# Tuning a nanobody against a TIGR02301 family protein

The target, a TIGR02301 family protein: MMARLWKSLALAAMLAGLCAPAQAIDPLYQRQLERLAEIMGSLYFLQPLCTGPGEDWRAQMEELLTLDQPDDDRRQRLAGAFNQGYTAYARFHRACTPTAREALRRLLAEAEKTAREIHTRYAE

The starting nanobody: QVQLQESGGGLVQAGGSLRLSCATSTHTISRYVMAWFRQAPGKEREFVAVLSADLGRTDYANSVKNRFTISRDNAKNTVYLQMNSLKPEDTAVYYCAAAPGFFGITNRSDFDNWGQGTQVTVSS

A model of the two together, with the target as the first chain:
Amino acid sequence: MMARLWKSLALAAMLAGLCAPAQAIDPLYQRQLERLAEIMGSLYFLQPLCTGPGEDWRAQMEELLTLDQPDDDRRQRLAGAFNQGYTAYARFHRACTPTAREALRRLLAEAEKTAREIHTRYAE
Amino acid sequence: QVQLQESGGGLVQAGGSLRLSCATSTHTISRYVMAWFRQAPGKEREFVAVLSADLGRTDYANSVKNRFTISRDNAKNTVYLQMNSLKPEDTAVYYCAAAPGFFGITNRSDFDNWGQGTQVTVSS
Repeated sequence: MMARLWKSLALAAMLAGLCAPAQAIDPLYQRQLERLAEIMGSLYFLQPLCTGPGEDWRAQMEELLTLDQPDDDRRQRLAGAFNQGYTAYARFHRACTPTAREALRRLLAEAEKTAREIHTRYAE
Repeated sequence: QVQLQESGGGLVQAGGSLRLSCATSTHTISRYVMAWFRQAPGKEREFVAVLSADLGRTDYANSVKNRFTISRDNAKNTVYLQMNSLKPEDTAVYYCAAAPGFFGITNRSDFDNWGQGTQVTVSS
């Protein structure tokens, strides 16, 4: 699951060099990238809490930023989204409750869906 | 929520050096993005330097690159700004700022914890 997510992210990020003005207009996929970044931040908290060591979602976010090469404004929004996703769960969750486990499952599925949408939208 | 206290400001001649400190109320400083901003008379508060929570990643305003260094001491819960080769244009009140999260952000509006500031005056 995580390997497919990574491959989809890398492929979508390769298309980030489309000839859109980076200074004035967001790429069409910017909202999906921000949501994906937010999910990755949440997974960075929840996955170790519930399943122990797994995917390094901080490292995955770093690679996303390296491959997408966003301008300063886009980078700030992506970084902020990751930080918000992490904080949303870290503030209130101290243990892997049934609610936290369900959130983990839902967020993993949404991350895969979002990565596939980015890939489909901008790989073809 | 995090209390921040700046110190180390003062009067210094152009070409000189100064080190600012920001004491924090938390011993989990590694979970915060830490930054320095500055405000010159009649200007808006502007970004100077940021230190992300992960592995010491830093970013700097172009005007201070290669002259200023942000760092932290986790044992002392303190963030530093080493300022070298100071210019009269560096004269400002310097503010320490913090936001929860791991990836560096530079927009003033994304920081919700601020110190009271310390004056730096650079004479020619």

The site lies on the target's helices. It combines aromatic and nonpolar residues (Y44, M61, A79, F82, Y86) with charged R58 and E62, polar Q76, N83 and T87, and tiny G80.

All structures and binding effects here are predicted by computation, not measured in a laboratory. Residues are numbered sequentially along each chain, without an antibody numbering scheme. Each variant is compared with the reference, the best design so far. Initially that is the starting nanobody, which cannot be placed reliably on the target.

## 1. F103→G

What happens when F103, in the binder's CDR3 loop, loses its side chain?

Prediction: The change is harmful. Glycine removes a large nonpolar surface and loosens the backbone, either of which might matter. Neither design has a dependable pose, so no particular contact can be blamed.

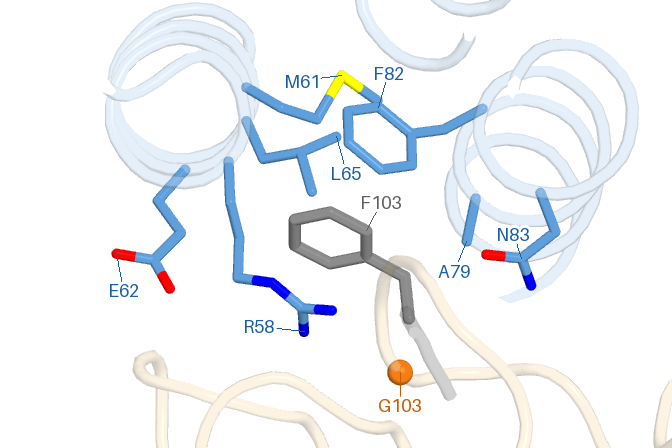
F103→G, with the old side chain in gray, the new residue in orange and target residues, including M61, A79 and F82, in blue. The close-ups each come from a single predicted structure, whose polar contacts are dashed; only those that persist from model to model count as bonds in the text.

## 2. I105→S

How does a small, polar serine fare in place of CDR3's I105?

Prediction: It is inferior by the score. Losing hydrophobic bulk is a plausible cost, though the binder's placement remains too uncertain to confirm it.

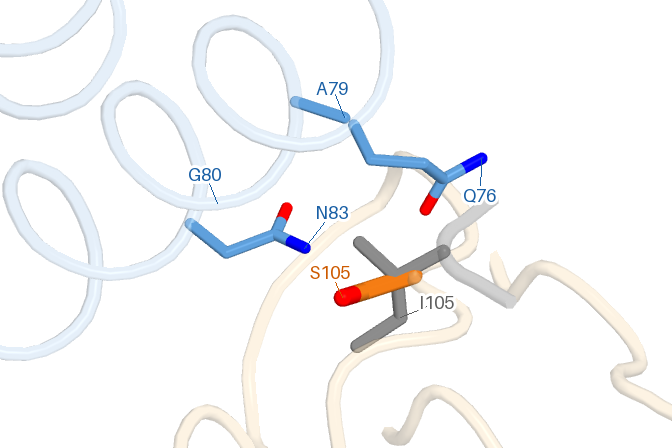
I105→S beside target Q76, A79, G80 and N83.

## 3. D54→Y

What if D54, in the binder's CDR2, becomes tyrosine?

Prediction: Computed affinity falls. A short, negatively charged side chain gives way to a bulky ring, and without a trustworthy pose, the effects of charge and size cannot be separated.

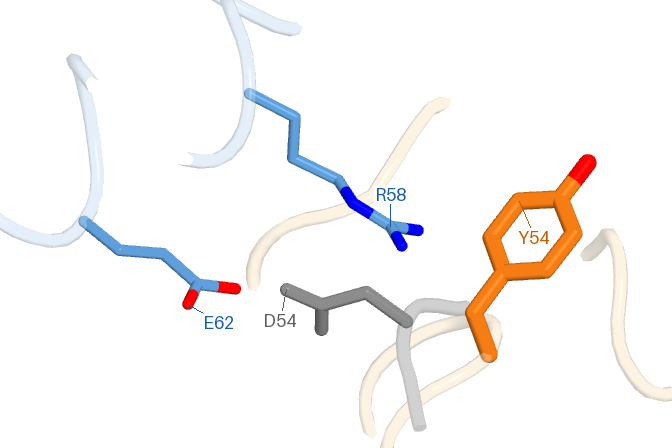
D54→Y with target R58 and E62.

## 4. F103→K/G104→S

What comes of putting lysine and serine side by side in CDR3?

Prediction: The pair is expected to be harmful. It trades an aromatic ring for a positive charge and restricts a flexible glycine position. No clear binding arrangement emerges to explain the result.

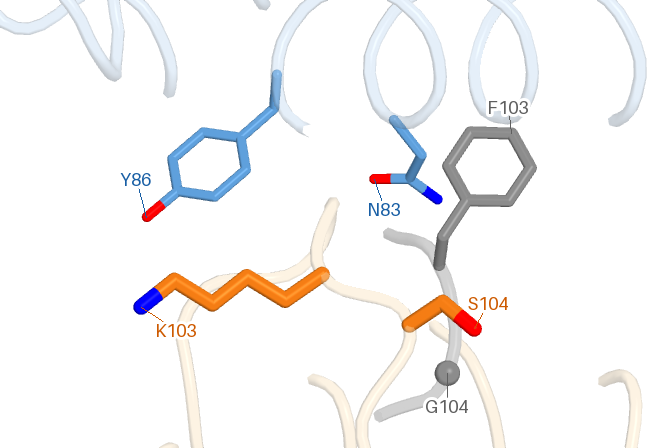
F103→K/G104→S near target N83 and Y86, with the old binder laid onto the new pose.

## 5. R57→K/F103→M

How does the binder respond to lysine at CDR2 position 57 and methionine at CDR3 position 103?

Prediction: Modelled affinity falls. Position 57 stays positive and 103 stays nonpolar, so shape or hydrogen bonding may matter, but there are no reliable contacts to inspect.

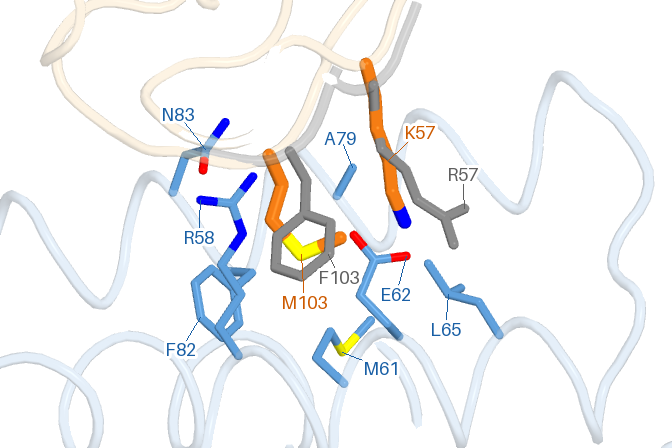
R57→K/F103→M among target residues including R58, M61, E62 and F82.

## 6. V33→S/P100→G

What about serine for V33 in CDR1, together with glycine for P100 in CDR3?

Prediction: This variant is inferior by the score. Both changes remove nonpolar surface, and losing proline could make CDR3 floppier. With the pose unresolved, that is only a guess.

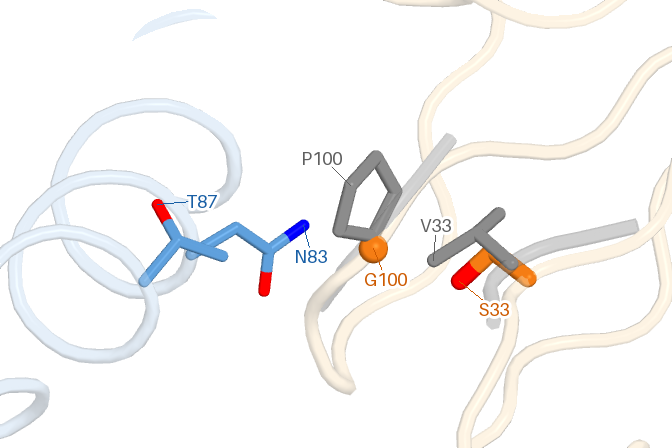
V33→S/P100→G with target N83 and T87.

## 7. F103→K

What does lysine do at binder position 103 when G104 is left alone?

Prediction: It is harmful on its own. The placement is still uncertain, but this is consistent with a position that prefers a nonpolar side chain to a charged one.

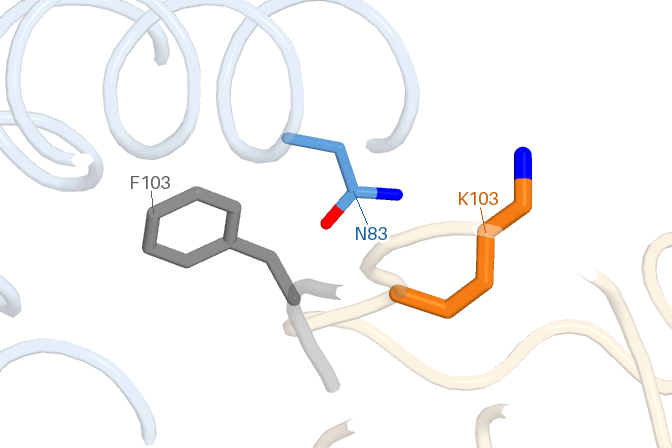
F103→K near target N83, with the old binder superimposed on the new pose.

## 8. P100→F/I105→T

How does CDR3 take a phenylalanine at 100 and a threonine at 105?

Prediction: Expected affinity falls, and the starting nanobody remains the reference. The loop gains a ring but loses proline's rigidity and isoleucine's hydrophobicity. The model offers no firm contacts to show which matters.

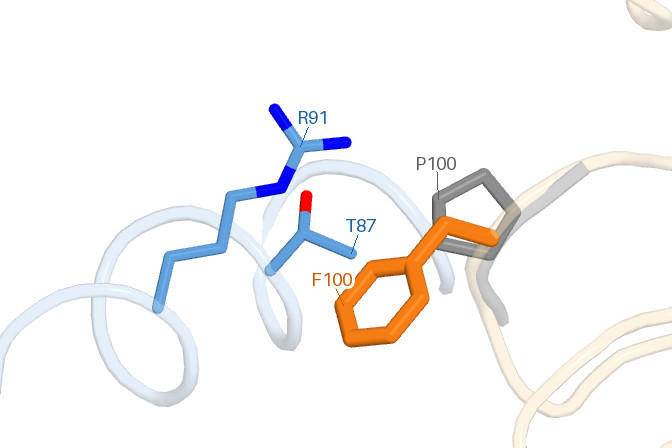
P100→F beside target T87 and R91.

## 9. F102→V/I105→M

What if CDR3 carries valine at 102 and methionine at 105?

Prediction: The pair is helpful, and this variant becomes the reference. The binder now takes a well-defined position. Its V102 nestles against target Y44, R58, F82 and Y86 and makes a backbone hydrogen bond to target N83, while its M105 rests on target A79.

A compact valine may fit among those large side chains better than phenylalanine does. Because the changes arrive together, however, neither can take the credit alone.

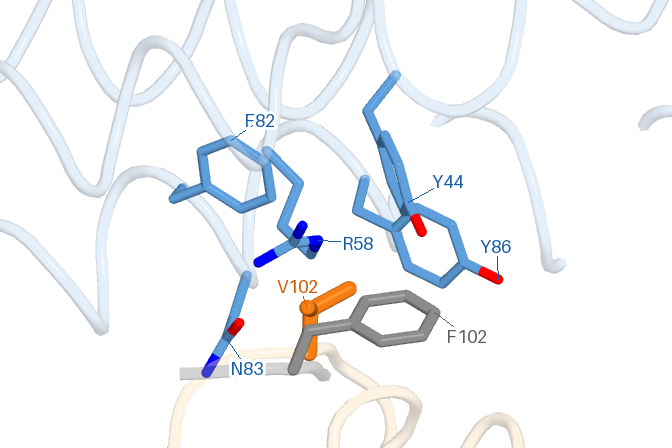
F102→V among target Y44, R58, F82, N83 and Y86.

## 10. L55→Q/V102→L

What follows from glutamine at CDR2 position 55 and leucine at CDR3 position 102?

Prediction: Computed affinity falls sharply. In the reference, binder L55 and V102 both lean on target R58, and V102 also meets the aromatic cluster. The variant no longer docks convincingly. Leucine may crowd the space valine occupies, glutamine may weaken the packing against R58, or both.

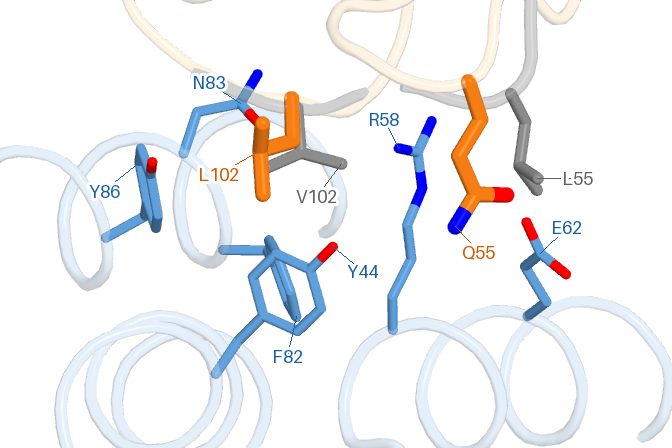
L55→Q/V102→L with target residues including Y44, R58, F82 and Y86.

## 11. N107→S

Does it matter if CDR3's N107 shrinks to serine?

Prediction: The change is harmful. Both asparagine and serine only graze target Q76, so the contacts do not explain the loss. The binder keeps N107.

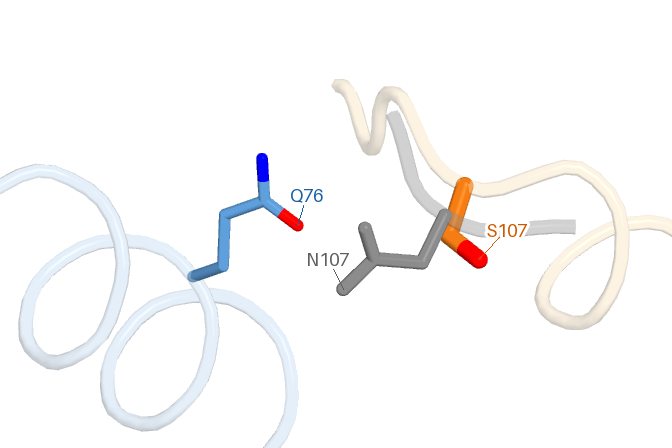
N107→S next to target Q76.

## 12. F103→D

What is the effect of aspartate at CDR3 position 103?

Prediction: The variant is far inferior by the score. In the reference, binder F103 lies against target R58, M61, E62, A79 and F82, with a backbone hydrogen bond to N83. With aspartate, the pose becomes unreliable. Burying a negative charge on this partly nonpolar patch, near target E62, is probably costly even with R58 nearby.

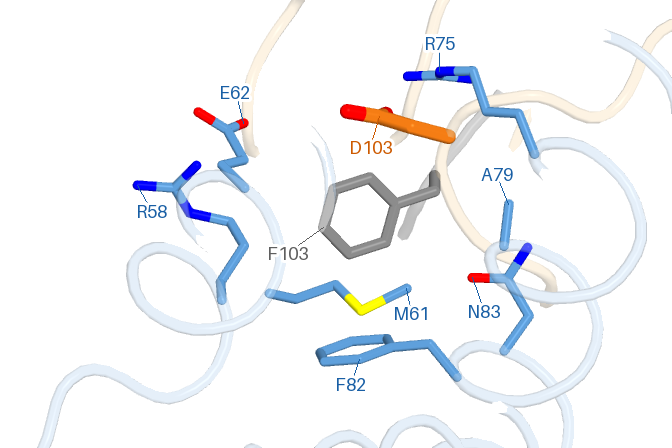
F103→D laid onto the earlier design's pose, with target residues including R58, M61, E62 and F82.

## 13. M105→T

How does threonine compare with methionine at CDR3 position 105?

Prediction: Modelled affinity falls. Binder M105 sits against target A79, whereas T105 forms a hydrogen bond to target Q76 instead. The bond apparently does not repay the lost nonpolar contact, perhaps because both polar groups must give up water to form it.

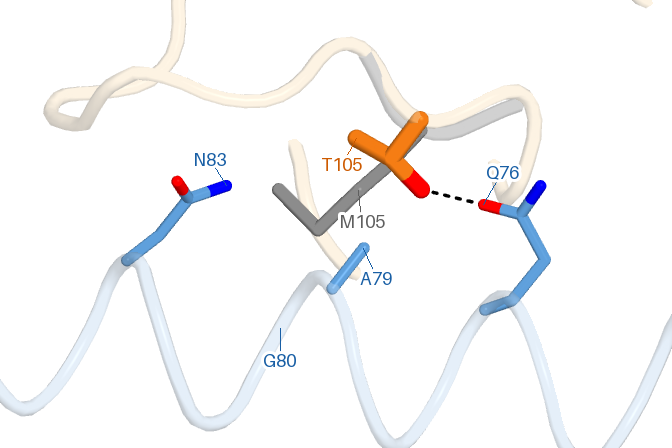
M105→T with target Q76, A79, G80 and N83.

## 14. F103→L/M105→V

What happens with two branched side chains in CDR3, leucine at 103 and valine at 105?

Prediction: Expected affinity rises, and both changes enter the reference. Binder L103 keeps the contacts with target A79 and F82 and the backbone hydrogen bond to N83, but gives up phenylalanine's reach to R58, M61 and E62. Binder V105 covers target A79, as methionine did.

This suggests that a good nonpolar fit around A79 and F82 matters more than touching many residues, though the two changes are not tested separately. Valine is also close to threonine in shape, with a methyl group where threonine has a hydroxyl, which may suit alanine better.

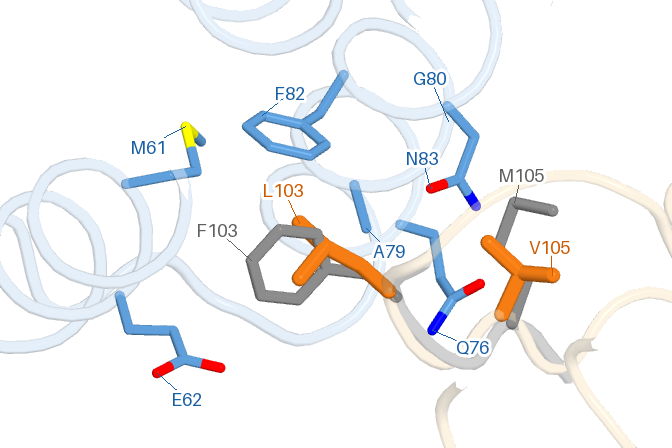
F103→L/M105→V among target residues including M61, A79, F82 and N83.

## 15. D110→E

What does lengthening the acidic side chain at CDR3 position 110 do?

Prediction: It is helpful, so E110 is carried forward. Binder D110 brushes target Q76, while E110 makes similarly faint contact with target G80. The charge is unchanged, and such marginal contacts do not account for the gain.

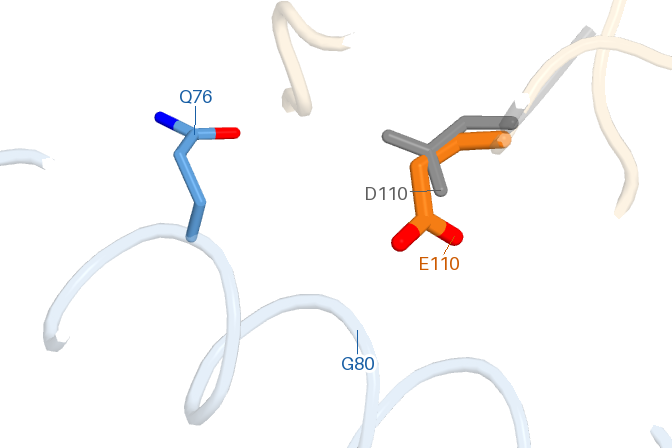
D110→E near target Q76 and G80.

## 16. F111→Y

What if CDR3's F111 gains a hydroxyl group?

Prediction: The tyrosine variant is superior by the score and becomes the reference. Neither residue touches the target consistently. An indirect effect on the loop's shape is possible, but the interface supplies no explanation.

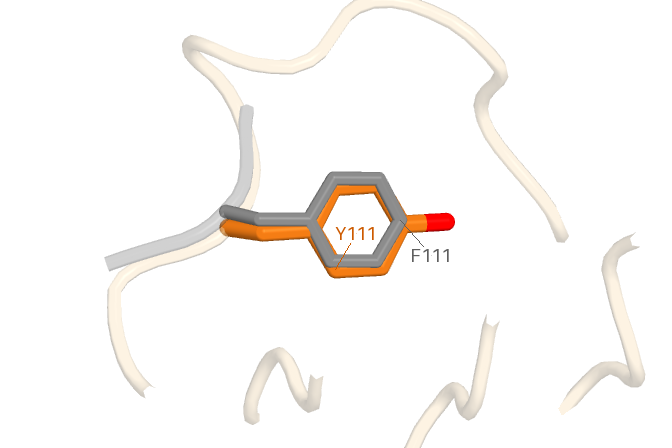
F111→Y, with no target residue close enough to be drawn.

## 17. A53→V/L55→W

How does CDR2 respond to larger side chains, valine at 53 and tryptophan at 55?

Prediction: Computed affinity falls steeply, and the reference stands. Before the changes, target R58 is held by a backbone hydrogen bond from binder A53, a hydrogen bond from S52 and packing from L55. Afterward, V53 and W55 hardly reach it, and the S52 bond is gone too. The added bulk probably displaces the loop, although either change could be responsible.

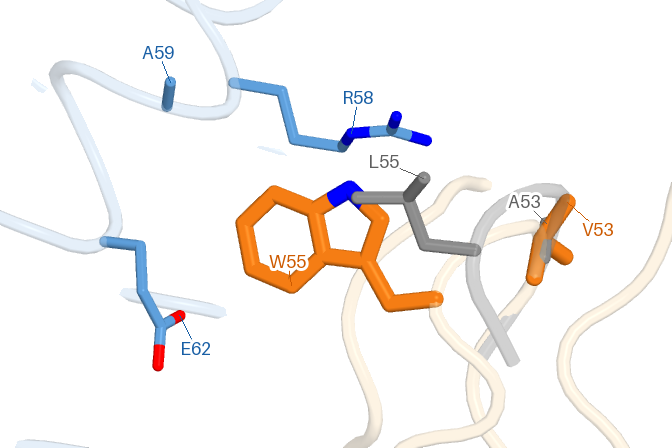
A53→V/L55→W with target R58, A59 and E62.

## What this target wants from a binder

The best design overall is variant 16, which differs from the start by F102→V/F103→L/I105→V/D110→E/F111→Y. It is far superior to the start by the score, and its interface is modelled with confidence.

Its sequence: QVQLQESGGGLVQAGGSLRLSCATSTHTISRYVMAWFRQAPGKEREFVAVLSADLGRTDYANSVKNRFTISRDNAKNTVYLQMNSLKPEDTAVYYCAAAPGVLGVTNRSEYDNWGQGTQVTVSS

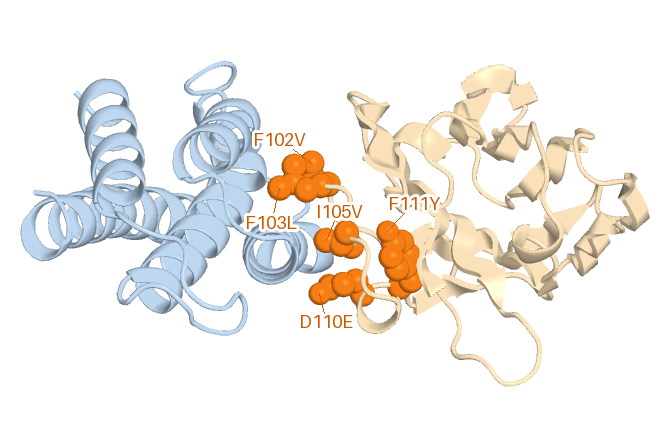
The final complex, with the target in pale blue, the binder in pale orange and side chains that differ from the start as orange spheres.

The predictions favor modestly sized, branched, nonpolar side chains in CDR3. Binder V102 fits among target Y44, R58, F82 and Y86, binder L103 covers target A79 and F82, and binder V105 adds to the contact with A79. Backbone hydrogen bonds from positions 102 and 103 anchor this stretch to target N83. On either side, binder P100 rests against target T87, and binder T106 packs and hydrogen bonds with target Q76.

In CDR2, they favor keeping small S52 and A53 and nonpolar L55 around target R58. Binder D54 hydrogen bonds to target Y44, and binder R57 forms a salt bridge with target E62, despite lying near the like charge of R58. They also prefer N107, E110 and Y111 in the binder, for reasons the contacts leave open.

The predictions argue against a charge or glycine at binder position 103 and against small polar residues at 105. They also strongly disfavor two combinations: enlarging 53 and 55 together, and pairing glutamine at 55 with leucine at 102.